The starting design was a 90-residue minibinder directed at a putative transposase from Pseudomonas, possibly just one domain of that protein.

Target sequence: MAKELQQKGHRIGRYLARSLMREAGIASRQRRRHKYKSSGVEALVAPHVLKREFDVTAVNQVWCGDVTYIKVGKRWMYFAAVLDLFARRIVGWSFSMISDATLTCEALRMAVELRGRPKEVLFHSDQGCQYTSHKFRNELLAHGLRQSMSRKGECWDNAPMERFFGSLKSEWVPETGYASEHEARADVQRYVSRYNITRLHSYNDYRSPVVSERLAA

Starting binder: MTEEEKREIAFDLLRQYSFYSKILFDEESLESFLKFLKDLVEFMGLDLSEEKLREEVERLKETYKGTPDWDTEENVEIFRKFLDELREAQ

Predicted starting complex, target first:
Amino acid sequence: MAKELQQKGHRIGRYLARSLMREAGIASRQRRRHKYKSSGVEALVAPHVLKREFDVTAVNQVWCGDVTYIKVGKRWMYFAAVLDLFARRIVGWSFSMISDATLTCEALRMAVELRGRPKEVLFHSDQGCQYTSHKFRNELLAHGLRQSMSRKGECWDNAPMERFFGSLKSEWVPETGYASEHEARADVQRYVSRYNITRLHSYNDYRSPVVSERLAA
Amino acid sequence: MTEEEKREIAFDLLRQYSFYSKILFDEESLESFLKFLKDLVEFMGLDLSEEKLREEVERLKETYKGTPDWDTEENVEIFRKFLDELREAQ
């Protein structure tokens, strides 16, 4: 019951939940648009968006970003994550009680630092305001990264991140949430670590993200 | 996977932990670090009790100052020595 209320009864979710259901239902129809190309910017984005199963061959080719929220007392803490598609490794994250571009910039900066300041990484996200802001786009530019965004209603492009957030919430976060921001930060960071170390993926030939990356090097 | 490969992964994970969490020795931060270490030693295949982990953390506490430059030669040596001591303590 608490899990269902948490997923369905979010105060912001009343008007958002209907939109999310429509976006999930639209994803399969969005695949048909990959047959047509347009201007240069859309052509750059369209091939990656329209190829649901990217054939990434190395680390630091494509990163995905997304934001979720976790109950802390009677408030929400926002959790931004950056996932490397090569082996599904979480390489950056951040927390804030405010969902804005500062949150996503901090997660991106962590990923850039942890990965050794790679150049030309394609950063993929939805069209959320945290990712369309001038602040975030300038952060990407400052690091020499490229940006791609999903079309409205395309959930497929972010399926690895959705599975990560889904597992975090269903397997780890207490049904009642956390009592304090400090507790929430510590516990969620531990989950990220356990996920990267131990979470087996069929995509990785049943290896964890960290093991898969090491063996590929 | 070889033991050397496991050691290098464990070192990277410990560096990553120190980067985002700072290894601090107040009561709350220590408990978080110990939980991370339990996951780390499980990955390494080590059989260490919580009591032994706490003993090894006390040794780490004597040398690691939590400097902001975690890539320093000094910090690399401290963390590599700590991992070696965990393996010897089992």

All structures and outcomes here were computed by structure prediction, and none was measured at the bench.

The binder lay against the target mainly through its first two helices. From helix 1 and the following loop, Q16, F19 and Y20 covered a patch formed by target W93, M110, E113 and L114, while I9 and L13 met target V210 and I197. Helix 2 set F36 against target S193 and F43 against I197, and its D39 formed salt bridges with target R190 and R194. Each variant was compared with the reference, the best design up to that point, initially this one.

## Position 1, isoleucine

Mutating M to I at position 1 left predicted affinity essentially unchanged. Methionine at the binder's N-terminus had rested on target V211, and isoleucine kept that contact and reached L215, while binder F19 lost touch with target E113. Either hydrophobic side chain seemed adequate here, and the reference stayed.

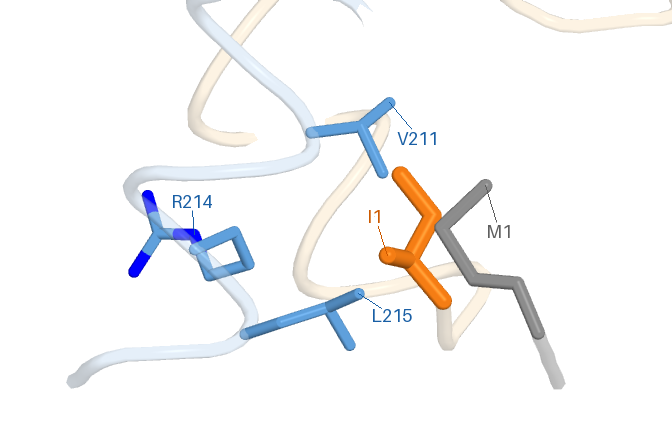
M to I at binder position 1 near target V211, R214 and L215, with the old side chain gray, the new one orange and target residues blue. Throughout, dashed lines are the polar contacts of just the one model drawn; the text follows the consensus of the predictions, so the two can differ.

## Position 43, arginine

With F to R at position 43, predicted binding was much weaker. The phenylalanine in helix 2 had lain against target I197, and the variant could not be placed reliably on the target. Trading an aromatic ring for a positive charge probably suited neither that hydrophobic partner nor the nearby target arginines.

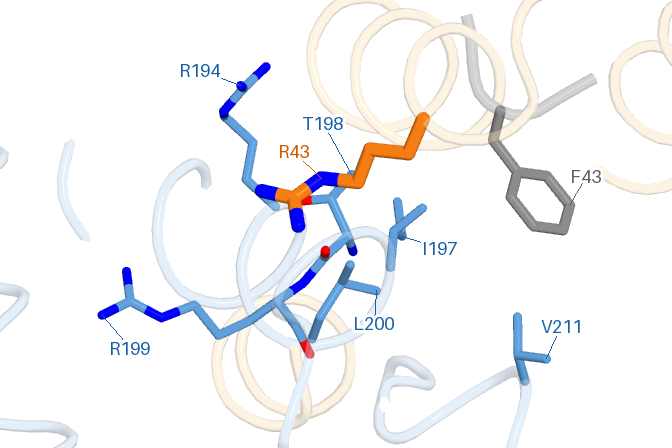
F to R at position 43, overlaid on the reference pose, with target R194, I197 and L200 among the residues drawn.

## Position 16, leucine

The variant with Q to L at position 16 ranked far worse. Glutamine had sat against target W93 and L114, neighbors that might seem to invite leucine, yet the prediction found no dependable binding mode. Perhaps a branched, nonpolar side chain fitted poorly beside the polar groups of the adjoining target strand.

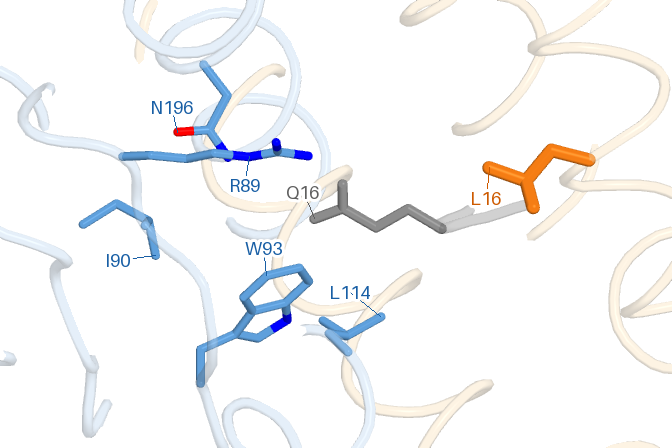
Q to L at position 16, overlaid on the reference pose, with target R89, I90, W93, L114 and N196.

## Position 39, alanine

Predicted affinity fell sharply with D to A at position 39. The aspartate in helix 2 had paired with target R190 and R194, and without it the binder's placement became uncertain. Alanine offers those arginines no countercharge, which likely explains the loss.

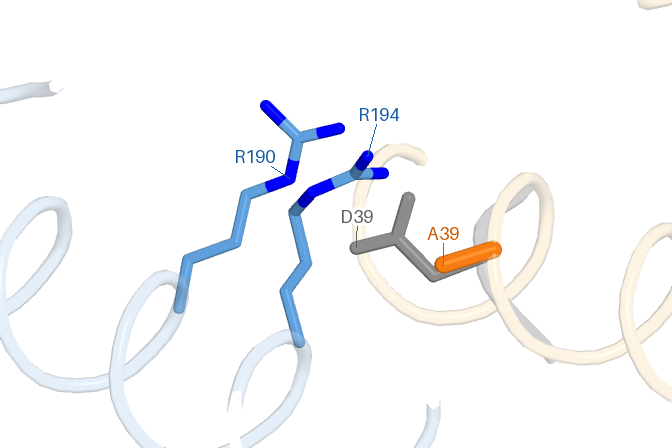
D to A at position 39, overlaid on the reference pose, with target R190 and R194.

## Position 39, tyrosine

Mutating D to Y at position 39 made predicted binding much weaker. Tyrosine can stack against arginine and form hydrogen bonds, but no reliable pose emerged once it replaced the salt-bridging aspartate. Since both a small and a large neutral residue fared badly, negative charge was probably what mattered.

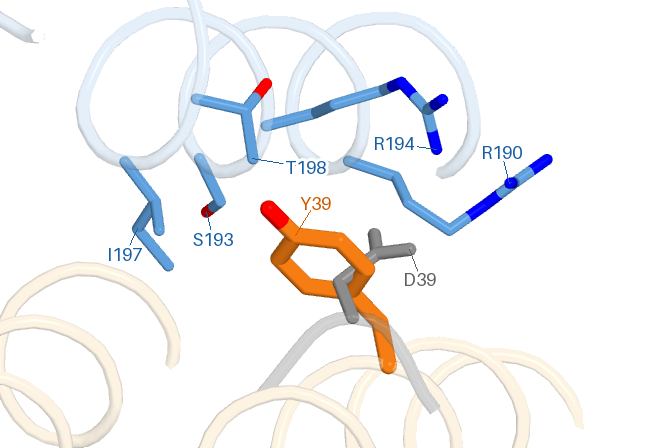
D to Y at position 39, with target R190, S193, R194, I197 and T198.

## Position 5, phenylalanine

E to F at position 5 made no appreciable difference to the ranking. The glutamate, early in helix 1, had no consistent target partner, whereas the ring settled against target V211, R214 and L215. Extra contact at this edge apparently added little, and the mutation was not kept.

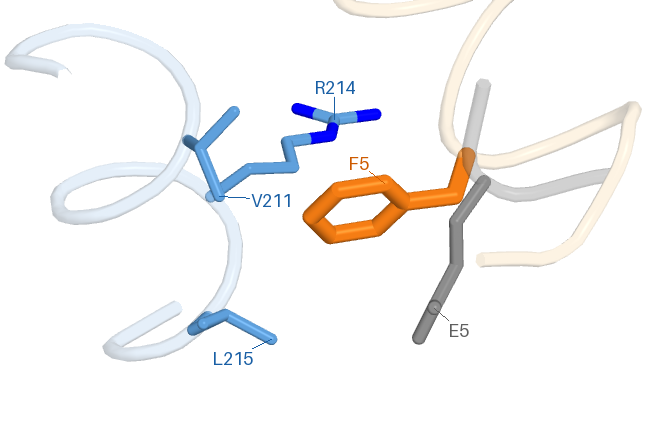
E to F at position 5, with target V211, R214 and L215.

## Position 35, isoleucine

Predicted affinity decreased with K to I at position 35. Both side chains lay against target R190, but in the variant the salt bridge from binder D39 to that arginine disappeared. The flexible lysine, one helical turn from D39, may have accommodated that pairing better than a stiff, branched residue could.

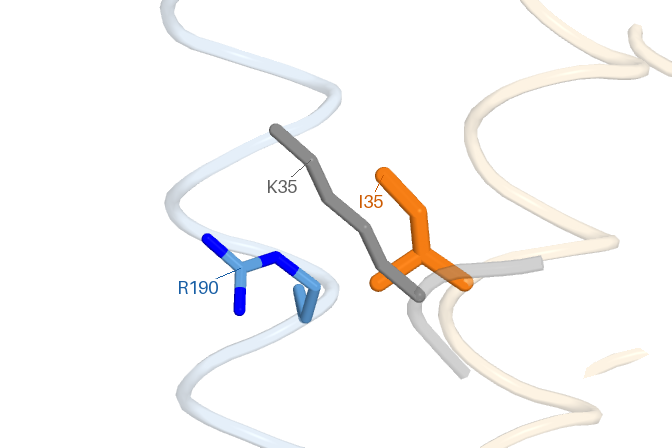
K to I at position 35, with target R190.

## Position 19, tyrosine

With F to Y at position 19, predicted affinity rose. The ring still covered target M110, E113 and L114, and the new hydroxyl hydrogen-bonded to E113. Elsewhere, binder E5 gained a salt bridge to target R214 and the backbone of binder Y17 bonded to target Q189, while binder E28 lost its hydrogen bond to target H182.

Tyrosine plausibly suited this mixed patch by serving the carboxylate without giving up hydrophobic contact. This variant became the reference.

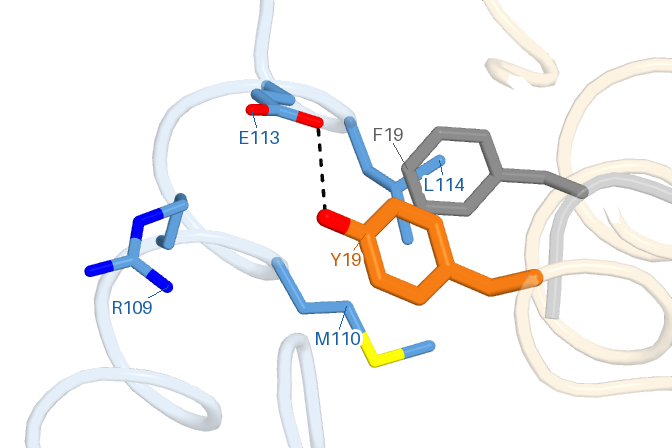
F to Y at position 19, with target R109, M110, E113 and L114.

## Position 20, leucine

Y to L at position 20 ranked worse. In the reference, this loop tyrosine hydrogen-bonded to the target backbone at W93 and E106. Leucine touched target W93, S94 and M110 but could make no such bonds, and the salt bridge from binder E5 to target R214 also went. Nonpolar contact apparently could not replace the hydroxyl's anchoring.

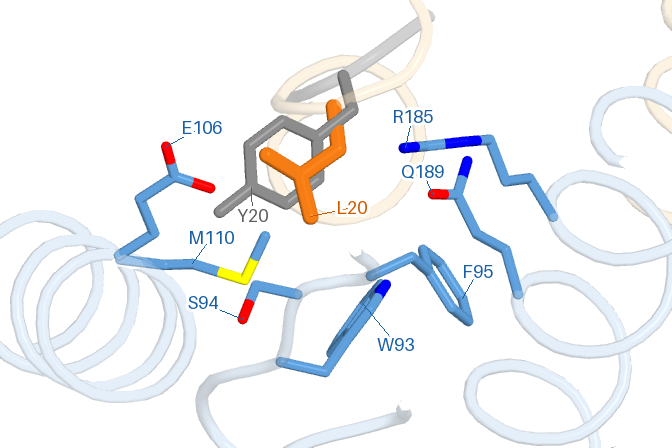
Y to L at position 20, with target W93, S94, E106 and M110 among the residues drawn.

## Position 8, serine

Predicted affinity held level with E to S at position 8. Neither residue engaged the target consistently from this spot on helix 1. Binder D12 replaced R15 in touching target L114, and the bond from binder Y17 to target Q189 lapsed, with no evident net effect. The reference was retained.

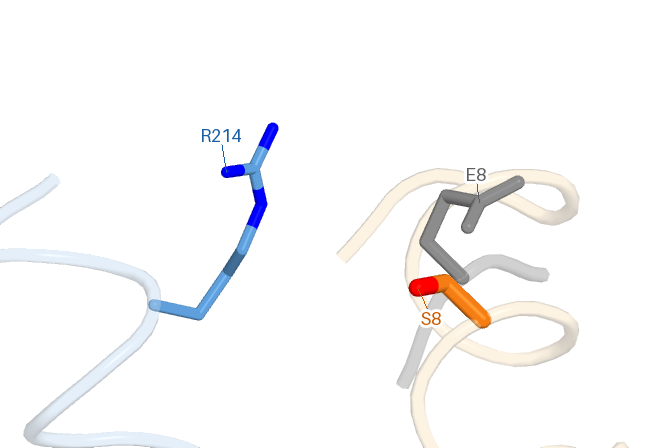
E to S at position 8, with target R214.

## Position 29, asparagine

The variant carrying S to N at position 29 ranked about level with the reference. Serine in helix 2 already hydrogen-bonded to target H182, and asparagine did the same while leaning on the histidine. Binder E5 and R15 lost their respective links to target R214 and L114. Either small polar residue seemed to serve, and serine stayed.

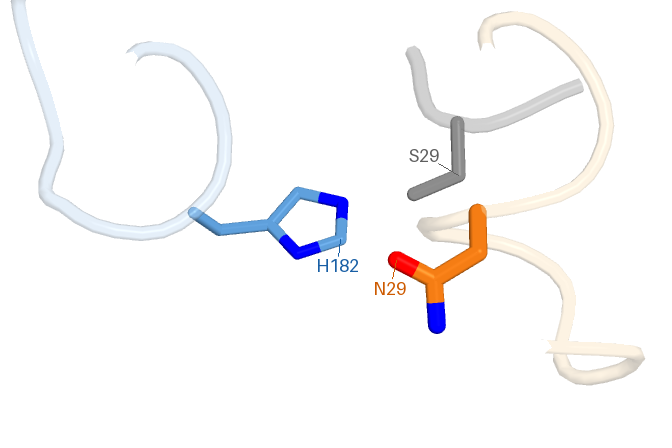
S to N at position 29, with target H182.

## Position 13, glutamate

Mutating L to E at position 13 increased predicted affinity. Leucine in helix 1 had rested on target I197; glutamate preserved that contact and added a salt bridge to target R89. Binder Q16 also gained contact with target M110 and a hydrogen bond to N196, although binder E5 lost its salt bridge to target R214.

Glutamate's methylene groups could evidently stand in for leucine while its carboxylate reached the arginine, a likely source of the gain. This variant, which also carried Y19, became the reference.

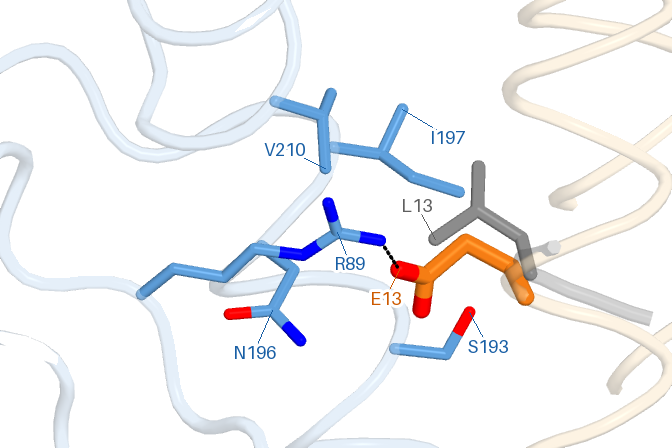
L to E at position 13, with target R89, S193, N196, I197 and V210.

## Position 32, aspartate

S to D at position 32 left predicted binding much as it was. Serine in helix 2 had only grazed target H182 and A186. Aspartate hydrogen-bonded to the former and pressed against the latter, while binder Q16 drew away from target M110. The closer fit brought no net benefit and was not carried forward.

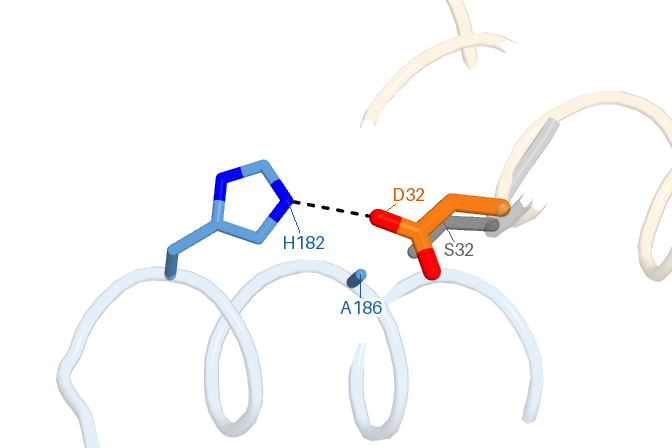
S to D at position 32, with target H182 and A186.

## Position 36, leucine

Predicted affinity dropped steeply with F to L at position 36. Phenylalanine had lain against target S193, whereas leucine scarcely reached S193 or R190. Across the interface, binder Y17 lost its bond to target Q189, Y19 its contact with target L114, and Y20 its bond to the target backbone at E106. The ring's bulk may therefore have helped seat the whole binder.

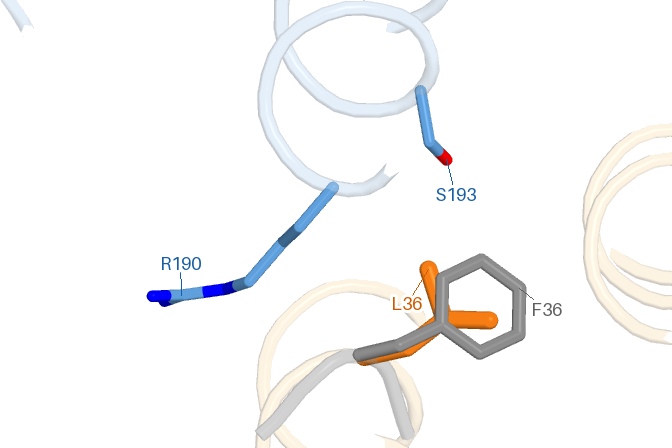
F to L at position 36, with target R190 and S193.

## Position 16, alanine

With Q to A at position 16, predicted affinity hardly moved. In this reference, glutamine hydrogen-bonded to target N196 and the backbone of I90 and V91, and touched W93, M110 and L114. Alanine retained only W93, and binder Y19 lost contact with target L114.

The contacts do not explain why so much was dispensable. Leucine's earlier collapse may have reflected poor fit more than the loss of glutamine, although it was tested in a different background. Glutamine stayed.

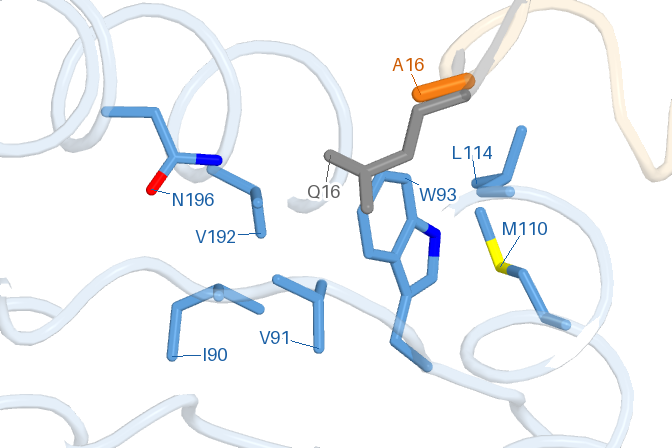
Q to A at position 16, with target I90, V91, W93, M110, L114, V192 and N196.

## What the target asks of a binder

The best design combined F to Y at position 19 with L to E at position 13. It ranked far better than the start, and its interface was predicted with confidence.

Final binder: MTEEEKREIAFDELRQYSYYSKILFDEESLESFLKFLKDLVEFMGLDLSEEKLREEVERLKETYKGTPDWDTEENVEIFRKFLDELREAQ

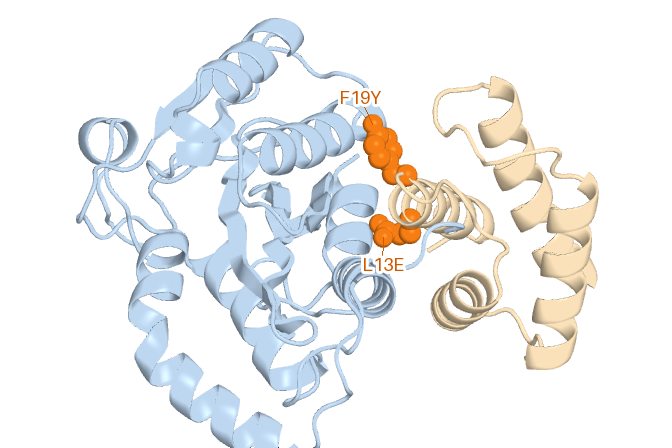
The final complex, with the target pale blue, the binder pale orange and the side chains that differ from the start as orange spheres.

The predictions favor acidic binder residues facing the target's arginines: E13 against R89, and D39 between R190 and R194. They favor phenylalanines at binder positions 36 and 43, over target S193 and I197, and tyrosines at 19 and 20, whose hydroxyls can reach target E113 and the backbone at E106. Lysine was preferred to isoleucine at 35, and position 16 accepted glutamine or alanine. Mutations at 1, 5, 8, 29 and 32 changed little, even when they added contacts.

On these predictions, a binder should avoid a neutral residue at 39, arginine at 43, and leucine at 16, 20 or 36.